The target is an aminomethyltransferase folate-binding domain-containing protein from Alphaproteobacteria, possibly just one domain of it.

Target sequence: MDFVKRDPPRRFTVGAAGQIELSDCGTVRLDADEQVTFHSVSGGTETAFDVTRKSFGYYASNSLNGTLPRQGLRPALCRNEAHGLLYMLFVEKGKEADYAAYLDAEGMVHLGWLDAINAMRFPAQKP

Starting binder, a 113-residue nanobody: DVQLQASGGGSVQAGGSLRLSCVASQNLDSFFWMGWYRQVPGSQRERVALIADDSINYAGSVEGRFTISRDNAKNSIYLQMNNLKPEDSAVYYCRASIYRPYWGQGTQVTVSS

Folding the sequences together gives this model.
């Protein structure tokens, strides 16, 4: 694998109001069957997920209803209402209300938790 | 349909307290989250507090003064409002989220200086 670090990071703005500033820290290049772990520590709590390169594309994360929740992350599907765009976000366990506040501020709607998505919501929905 | 009934508003002097209640027509576990919003005439509704199970988020202007809570046995959420300020005067709405937002009827809170 190859990591091209940008030092100092390139800064740029995003978001509906252009008020979110991000740092572009670099690029990771993966060959087939190479894996990178994204890791964070916040307030003594660790979260992580893996991205694995395959010949057909990528495993974008660990299993959504297995390893990913065990590593402290919950996968959400949401939609930007202004443009109809779909996003998959990994929400830290215990921060669901912060995530809800973020969606509200960005005009997005929570469509469901992918670790809990089951037959009740698609083929066998409640009446 | 989801039905939400908010109550507990009223008039109070600055520095006082009020407790809002919101009763849902169904079990709270059926929602992704619930919360309180407020609206002053001529403005958009603004978030006050959200609760998703044990996860809580407050607007900065109310943090430390307001406390959101839930009681699953009564299908209810509450907003305890302490140290009220005239700026807190608004119509308060409860909200429940599941694939779309559902809103209760507003309850007026008026804080006089």
């Amino acid at each position: 694998m190859d990591f091209v670090k940008r030092d100092p990071p390139r800064r740029f703005t995003v978001g509906a109001a252009g008020q979110i500033e991000l740092s572009d820290c670099g690029t990771v290049r993966l060959d087939a069957d190479e894996q990178v772990t994204f890791h964070s520590v916040s307030g003594g709590t660790e979260t992580a997920f893996d991205v694995t390169r395959k010949s057909f594309g990528y495993y974008a994360s660990n299993s959504l209803n297995g390893t990913l929740p065990r590593q402290g992350l919950r996968p959400a599907l949401c939609r930007n209402e202004a443009h109809g765009l779909l996003y998959m976000l990994f929400v830290e366990k215990g921060k669901e209300a912060d995530y809800a506040a973020y969606l509200d501020a960005e005009g997005m709607v929570h469509l469901g938790w992918l670790d809990a998505i089951n037959a009740m919501r698609f083929p066998a929905q409640k009446p | 349909d989801v039905q939400l009934q908010a109550s507990g508003g009223g008039s109070v002097q600055a520095g006082g307290s009020l407790r809002l209640s919101c009763v849902a027509s169904q079990n709270l576990d059926s929602f992704f989250w619930m919360g309180w919003y407020r609206q002053v005439p001529g403005s958009q509704r603004e978030r006050v507090a959200l609760i998703a199970d044990d996860s809580i988020n407050y607007a900065g202007s109310v943090e430390g003064r307001f406390t959101i809570s839930r009681d699953n046995a009564k299908n209810s959420i509450y907003l305890q409002m302490n140290n009220l300020k005239p700026e807190d005067s608004a119509v308060y709405y409860c909200r429940a989220s599941i694939y779309r937002p559902y809103w209760g009827q507003g309850t007026q809170v008026t804080v006089s200086s």

The site centers on a target helix running through E96, A97, D98, Y99, A100, A101 and D104. Around it lie strand residues, including R74, V109, H110, L111 and W113, and loop residues G94, K95 and R121 to P123. Numbering is sequential along each chain, with no antibody scheme applied.

Every structure and binding effect here is computed, and none has been measured. Each step mutates the parent sequence, meaning the best design up to that point, and is compared with it.

Is the S55H variant predicted to bind the target more strongly?

Prediction: No, it appears to bind far more weakly. In the parent sequence, S55 of CDR2 hydrogen bonds to the backbone of target G94, E96 and A97 and rests against the latter two. With histidine, the model cannot place the binder reliably. A small hydroxyl suits the exposed backbone at the start of a helix, and a ring is probably too bulky there.

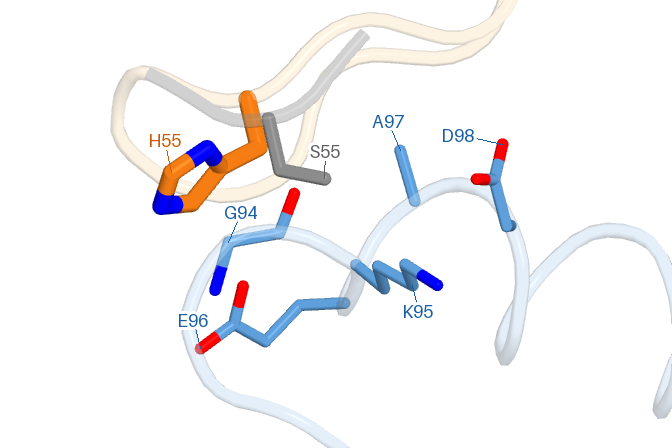
Binder mutation S55H beside target G94 to D98, with the old side chain gray, the new one orange and target residues blue. Here and below, any dashes link polar atoms that lie close in one sampled model; some don't hold up in repeat predictions, and the text doesn't count them.

Could S55G cost the binder some of its grip on the target?

Prediction: Yes, the modelled grip loosens. Glycine loses the serine's hydrogen bonds and only grazes target G94 and A97. The binder's neighboring D54 picks up hydrogen bonds to the backbone of G94 and K95, but these apparently do not make up the loss. Being small is not enough.

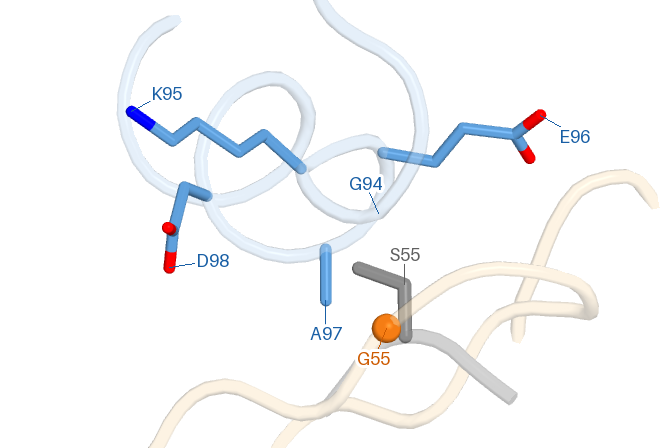
Binder mutation S55G with target G94 to D98.

Is L50I deleterious to binding of the target?

Prediction: No, it is computed to be advantageous. L50 in CDR2 lies against target A100 and A101, and isoleucine keeps both while also reaching A97. These alanines form a low, nonpolar patch on the helix, which the earlier branch of isoleucine seems to cover better. L50I joins the parent sequence.

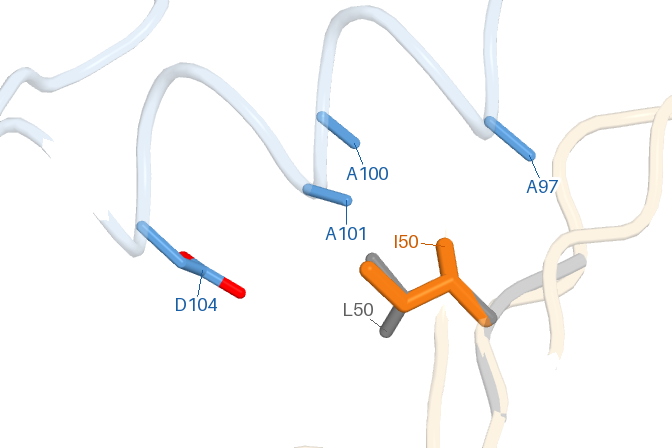
Binder mutation L50I with target A97, A100, A101 and D104.

Could W33I weaken the interaction with the target?

Prediction: Yes, it likely weakens it greatly. W33 in CDR1 spans target Y99, A100, L103 and H110, whereas isoleucine reaches only A100 and H110. The binder's F32 and Y99 also lose touch with target L111, and that tyrosine gives up a hydrogen bond to the backbone of target R121. The broad indole may both cover surface and position its neighbors.

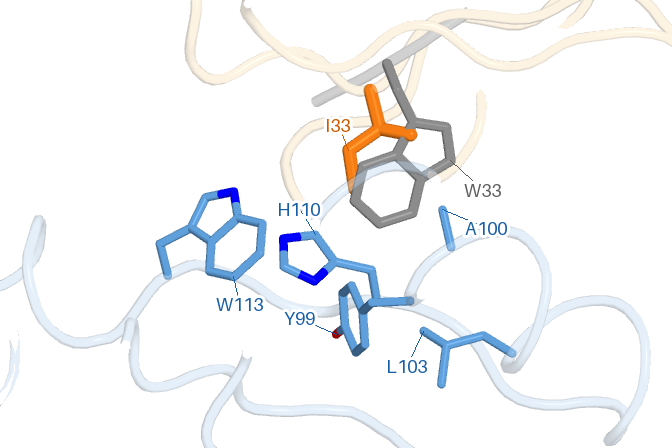
Binder mutation W33I with target Y99, A100, L103, H110 and W113.

What is the net effect on binding when the parent sequence is altered to give F32L/R95A?

Prediction: A net loss in computed binding. F32 in CDR1 lies along target H110, L111, G112 and W113, but leucine retains only H110. In CDR3, alanine removes the salt bridge from R95 to target D104. Binder W33 also slips off target Y99, L103 and H110. Either mutation could be responsible, and this step cannot separate them.

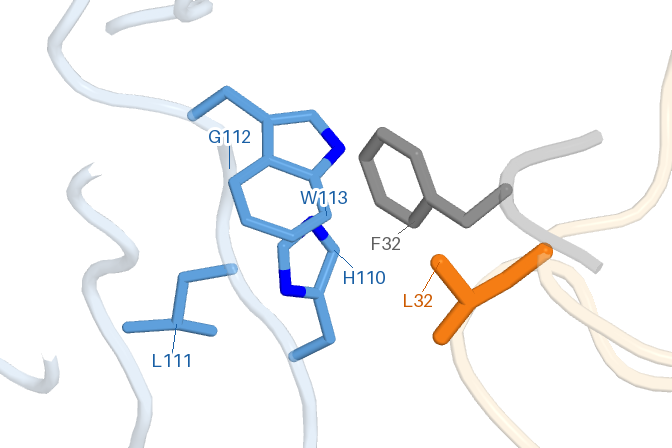
Binder mutation F32L with target H110 to W113.

Should Y99H be considered a downgrade from the parent sequence?

Prediction: No, it is essentially a lateral move in the model. The binder's Y99, in CDR3, touches target L111 and R121 and hydrogen bonds to the R121 backbone. Histidine stays against L111 and bonds to the H110 backbone instead. Meanwhile, binder F32 leaves L111 for target Y99 and A100, as W33 loses target Y99 and L103. The exchanges seem to balance, and the parent sequence stays.

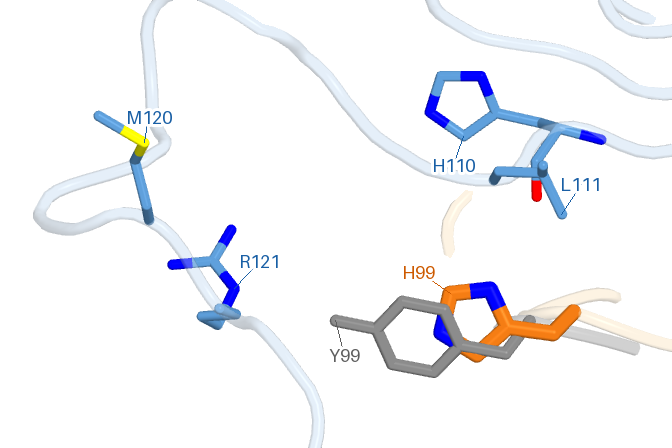
Binder mutation Y99H with target H110, L111, M120 and R121.

Is the S30Y variant expected to bind the target more strongly?

Prediction: No, it appears comparable. Neither serine nor tyrosine at this CDR1 position makes lasting contact with the target, so the added ring has no evident partner. The mutation is not kept.

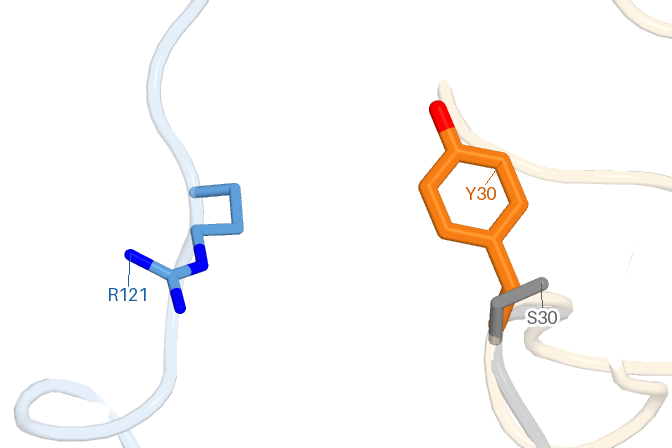
Binder mutation S30Y with target R121.

Could S55D cost the binder some of its grip?

Prediction: Yes, the modelled grip loosens sharply. Aspartate still hydrogen bonds to the backbone of target E96 and A97, but loses the serine's bond to G94 and brings a negative charge close to E96. Binder F32 also leaves target L111. Acids often suit the start of a helix, but here repulsion and extra size probably outweigh that benefit.

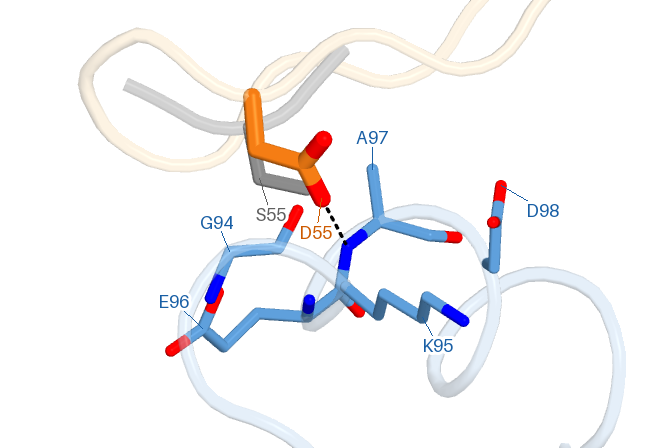
Binder mutation S55D with target G94 to D98.

Is S55L deleterious to binding?

Prediction: Yes, it is computed to be severely deleterious. As with histidine, no dependable arrangement of the complex emerges. Leucine is larger than serine and its side chain cannot hydrogen bond, a likely mismatch with the backbone of target G94, E96 and A97.

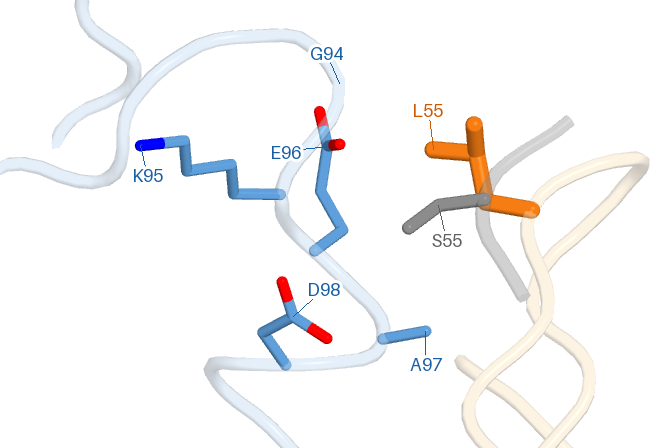
Binder mutation S55L with target G94 to D98.

Could S55I/Y99W weaken the interaction with the target?

Prediction: Yes, it likely weakens it a great deal. The binding mode becomes too uncertain to tell what replaces the serine's hydrogen bonds or the tyrosine's contacts with target L111 and R121. The earlier bulky replacements of S55 make isoleucine the natural suspect, but tryptophan's own effect remains unknown.

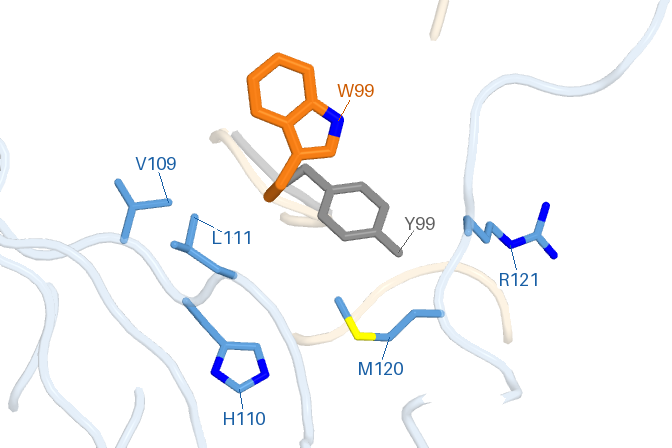
Binder mutation Y99W, with the variant laid onto the earlier design's pose, beside target V109, H110, L111, M120 and R121.

What is the net effect on binding of introducing I98D?

Prediction: A net gain in computed binding. I98 in CDR3 has no persistent target contact, and aspartate only brushes target H110 and R121. Binder F32 moves from target L111 to Y99 and A100, while W33 trades target Y99 and L103 for D104.

An acid near R121 may be electrostatically favorable, though no salt bridge appears. Much the same rearrangement brought no benefit with Y99H, so the contacts do not fully explain the gain. I98D joins L50I in the parent sequence.

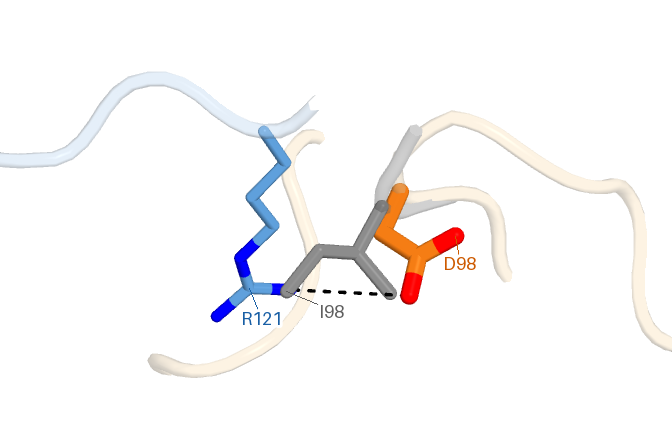
Binder mutation I98D with target R121.

Should F32S/N57R be considered a downgrade from the parent sequence?

Prediction: Yes, the model marks it as a downgrade. F32 now sits against target Y99, A100, H110 and W113, of which serine keeps only H110. In CDR2, N57 touches target A97 and hydrogen bonds to target D98. Arginine turns that bond into a salt bridge and also reaches A101, while framework R47 gains a salt bridge to target D104. Losing the aromatic ring plausibly outweighs these additions, although N57R is not tested alone.

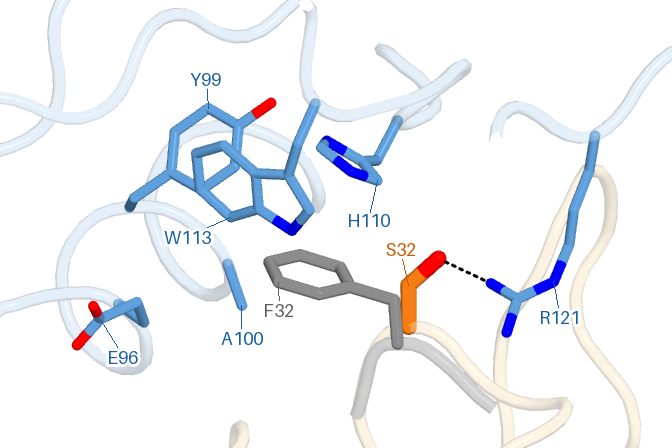
Binder mutation F32S with target E96, Y99, A100, H110, W113 and R121.

Is the F32L variant predicted to bind more strongly?

Prediction: No, it appears to bind more weakly. Leucine again holds only target H110, giving up Y99, A100 and W113. Binder W33 returns to target Y99, L103 and H110, and binder D53 loses a salt bridge to target R74. This step isolates position 32 and suggests that a flat ring suits the aromatic surroundings better than an aliphatic chain.

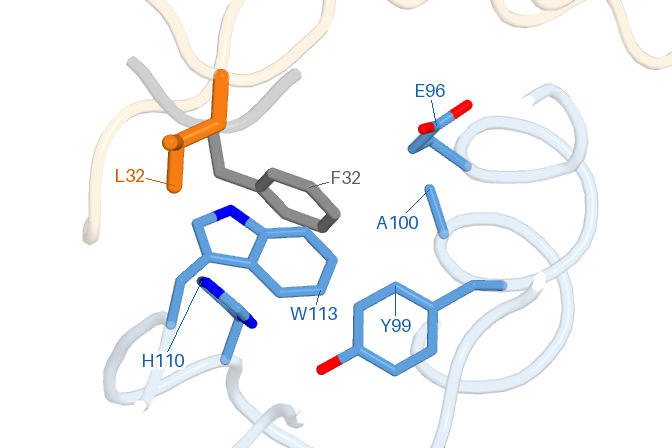
Binder mutation F32L with target E96, Y99, A100, H110 and W113.

Could I50V/D53G cost the binder some of its grip?

Prediction: Yes, the modelled grip loosens greatly. The shorter valine keeps target A97 but no longer reaches A100 or A101. Glycine in CDR2 removes the salt bridge from D53 to target R74, along with an unfavorable approach to target E96. Binder F32 also loses target Y99, A100 and W113. Poorer coverage of the alanines and a floppier loop could both contribute, but their shares cannot be separated.

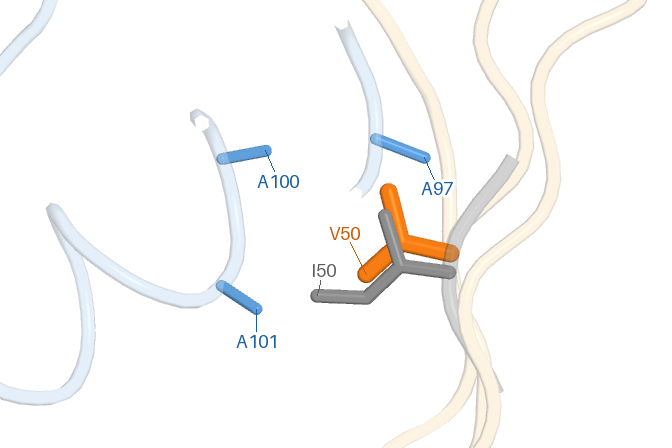
Binder mutation I50V with target A97, A100 and A101.

Is R95Y deleterious to binding?

Prediction: Yes, it is expected to be strongly deleterious. The salt bridge from binder R95 to target D104 disappears, and tyrosine finds no stable contact in its place. Binder F32 again pulls away from target Y99, A100 and W113. Like the variant carrying R95A, this is consistent with D104 favoring a long, positively charged partner.

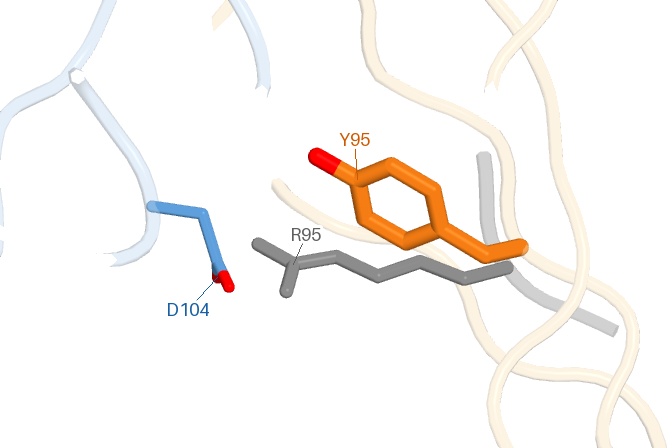
Binder mutation R95Y with target D104.

Could Y99Q/P101L weaken the interaction with the target?

Prediction: Unlikely; it should strengthen it. In this parent sequence, binder Y99 rests on target R121 and P123. Glutamine instead touches L111 and hydrogen bonds to the backbone of both L111 and R121, a role that suits its flexible amide. Also in CDR3, leucine reaches target V109, where P101 made no regular contact. Either mutation may supply the gain, which comes despite binder D53 losing its salt bridge to target R74. Both are kept.

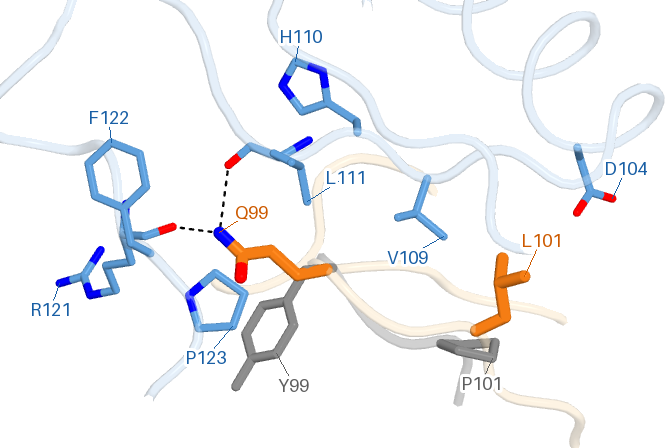
Binder mutations Y99Q/P101L with target D104, V109, H110, L111, R121, F122 and P123.

The best design overall is L50I/I98D/Y99Q/P101L. It is predicted to bind far better than the starting nanobody, with a confidently modelled interface.

Final sequence: DVQLQASGGGSVQAGGSLRLSCVASQNLDSFFWMGWYRQVPGSQRERVAIIADDSINYAGSVEGRFTISRDNAKNSIYLQMNNLKPEDSAVYYCRASDQRLYWGQGTQVTVSS

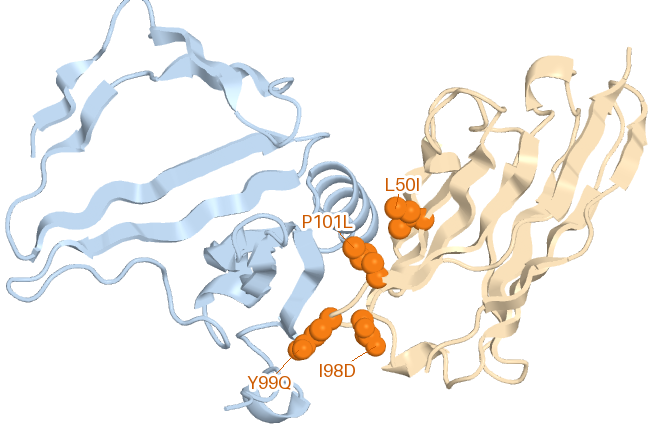
The whole final complex, with the target pale blue, the binder pale orange and side chains that differ from the start as orange spheres.

The predictions favor a binder that follows the target's helix closely. They prefer serine at binder position 55 for the backbone of target G94, E96 and A97, isoleucine at 50 over the alanine patch, and arginine at 95 opposite target D104. Binder F32 and W33 supply broad aromatic surfaces between the helix and the neighboring strand.

In CDR3, the predictions favor aspartate at 98 and, as a pair, glutamine at 99 for the target backbone with leucine at 101 against target V109. They argue against bulk, negative charge or glycine at 55, against shrinking F32 or W33, and against giving up the positive charge of R95.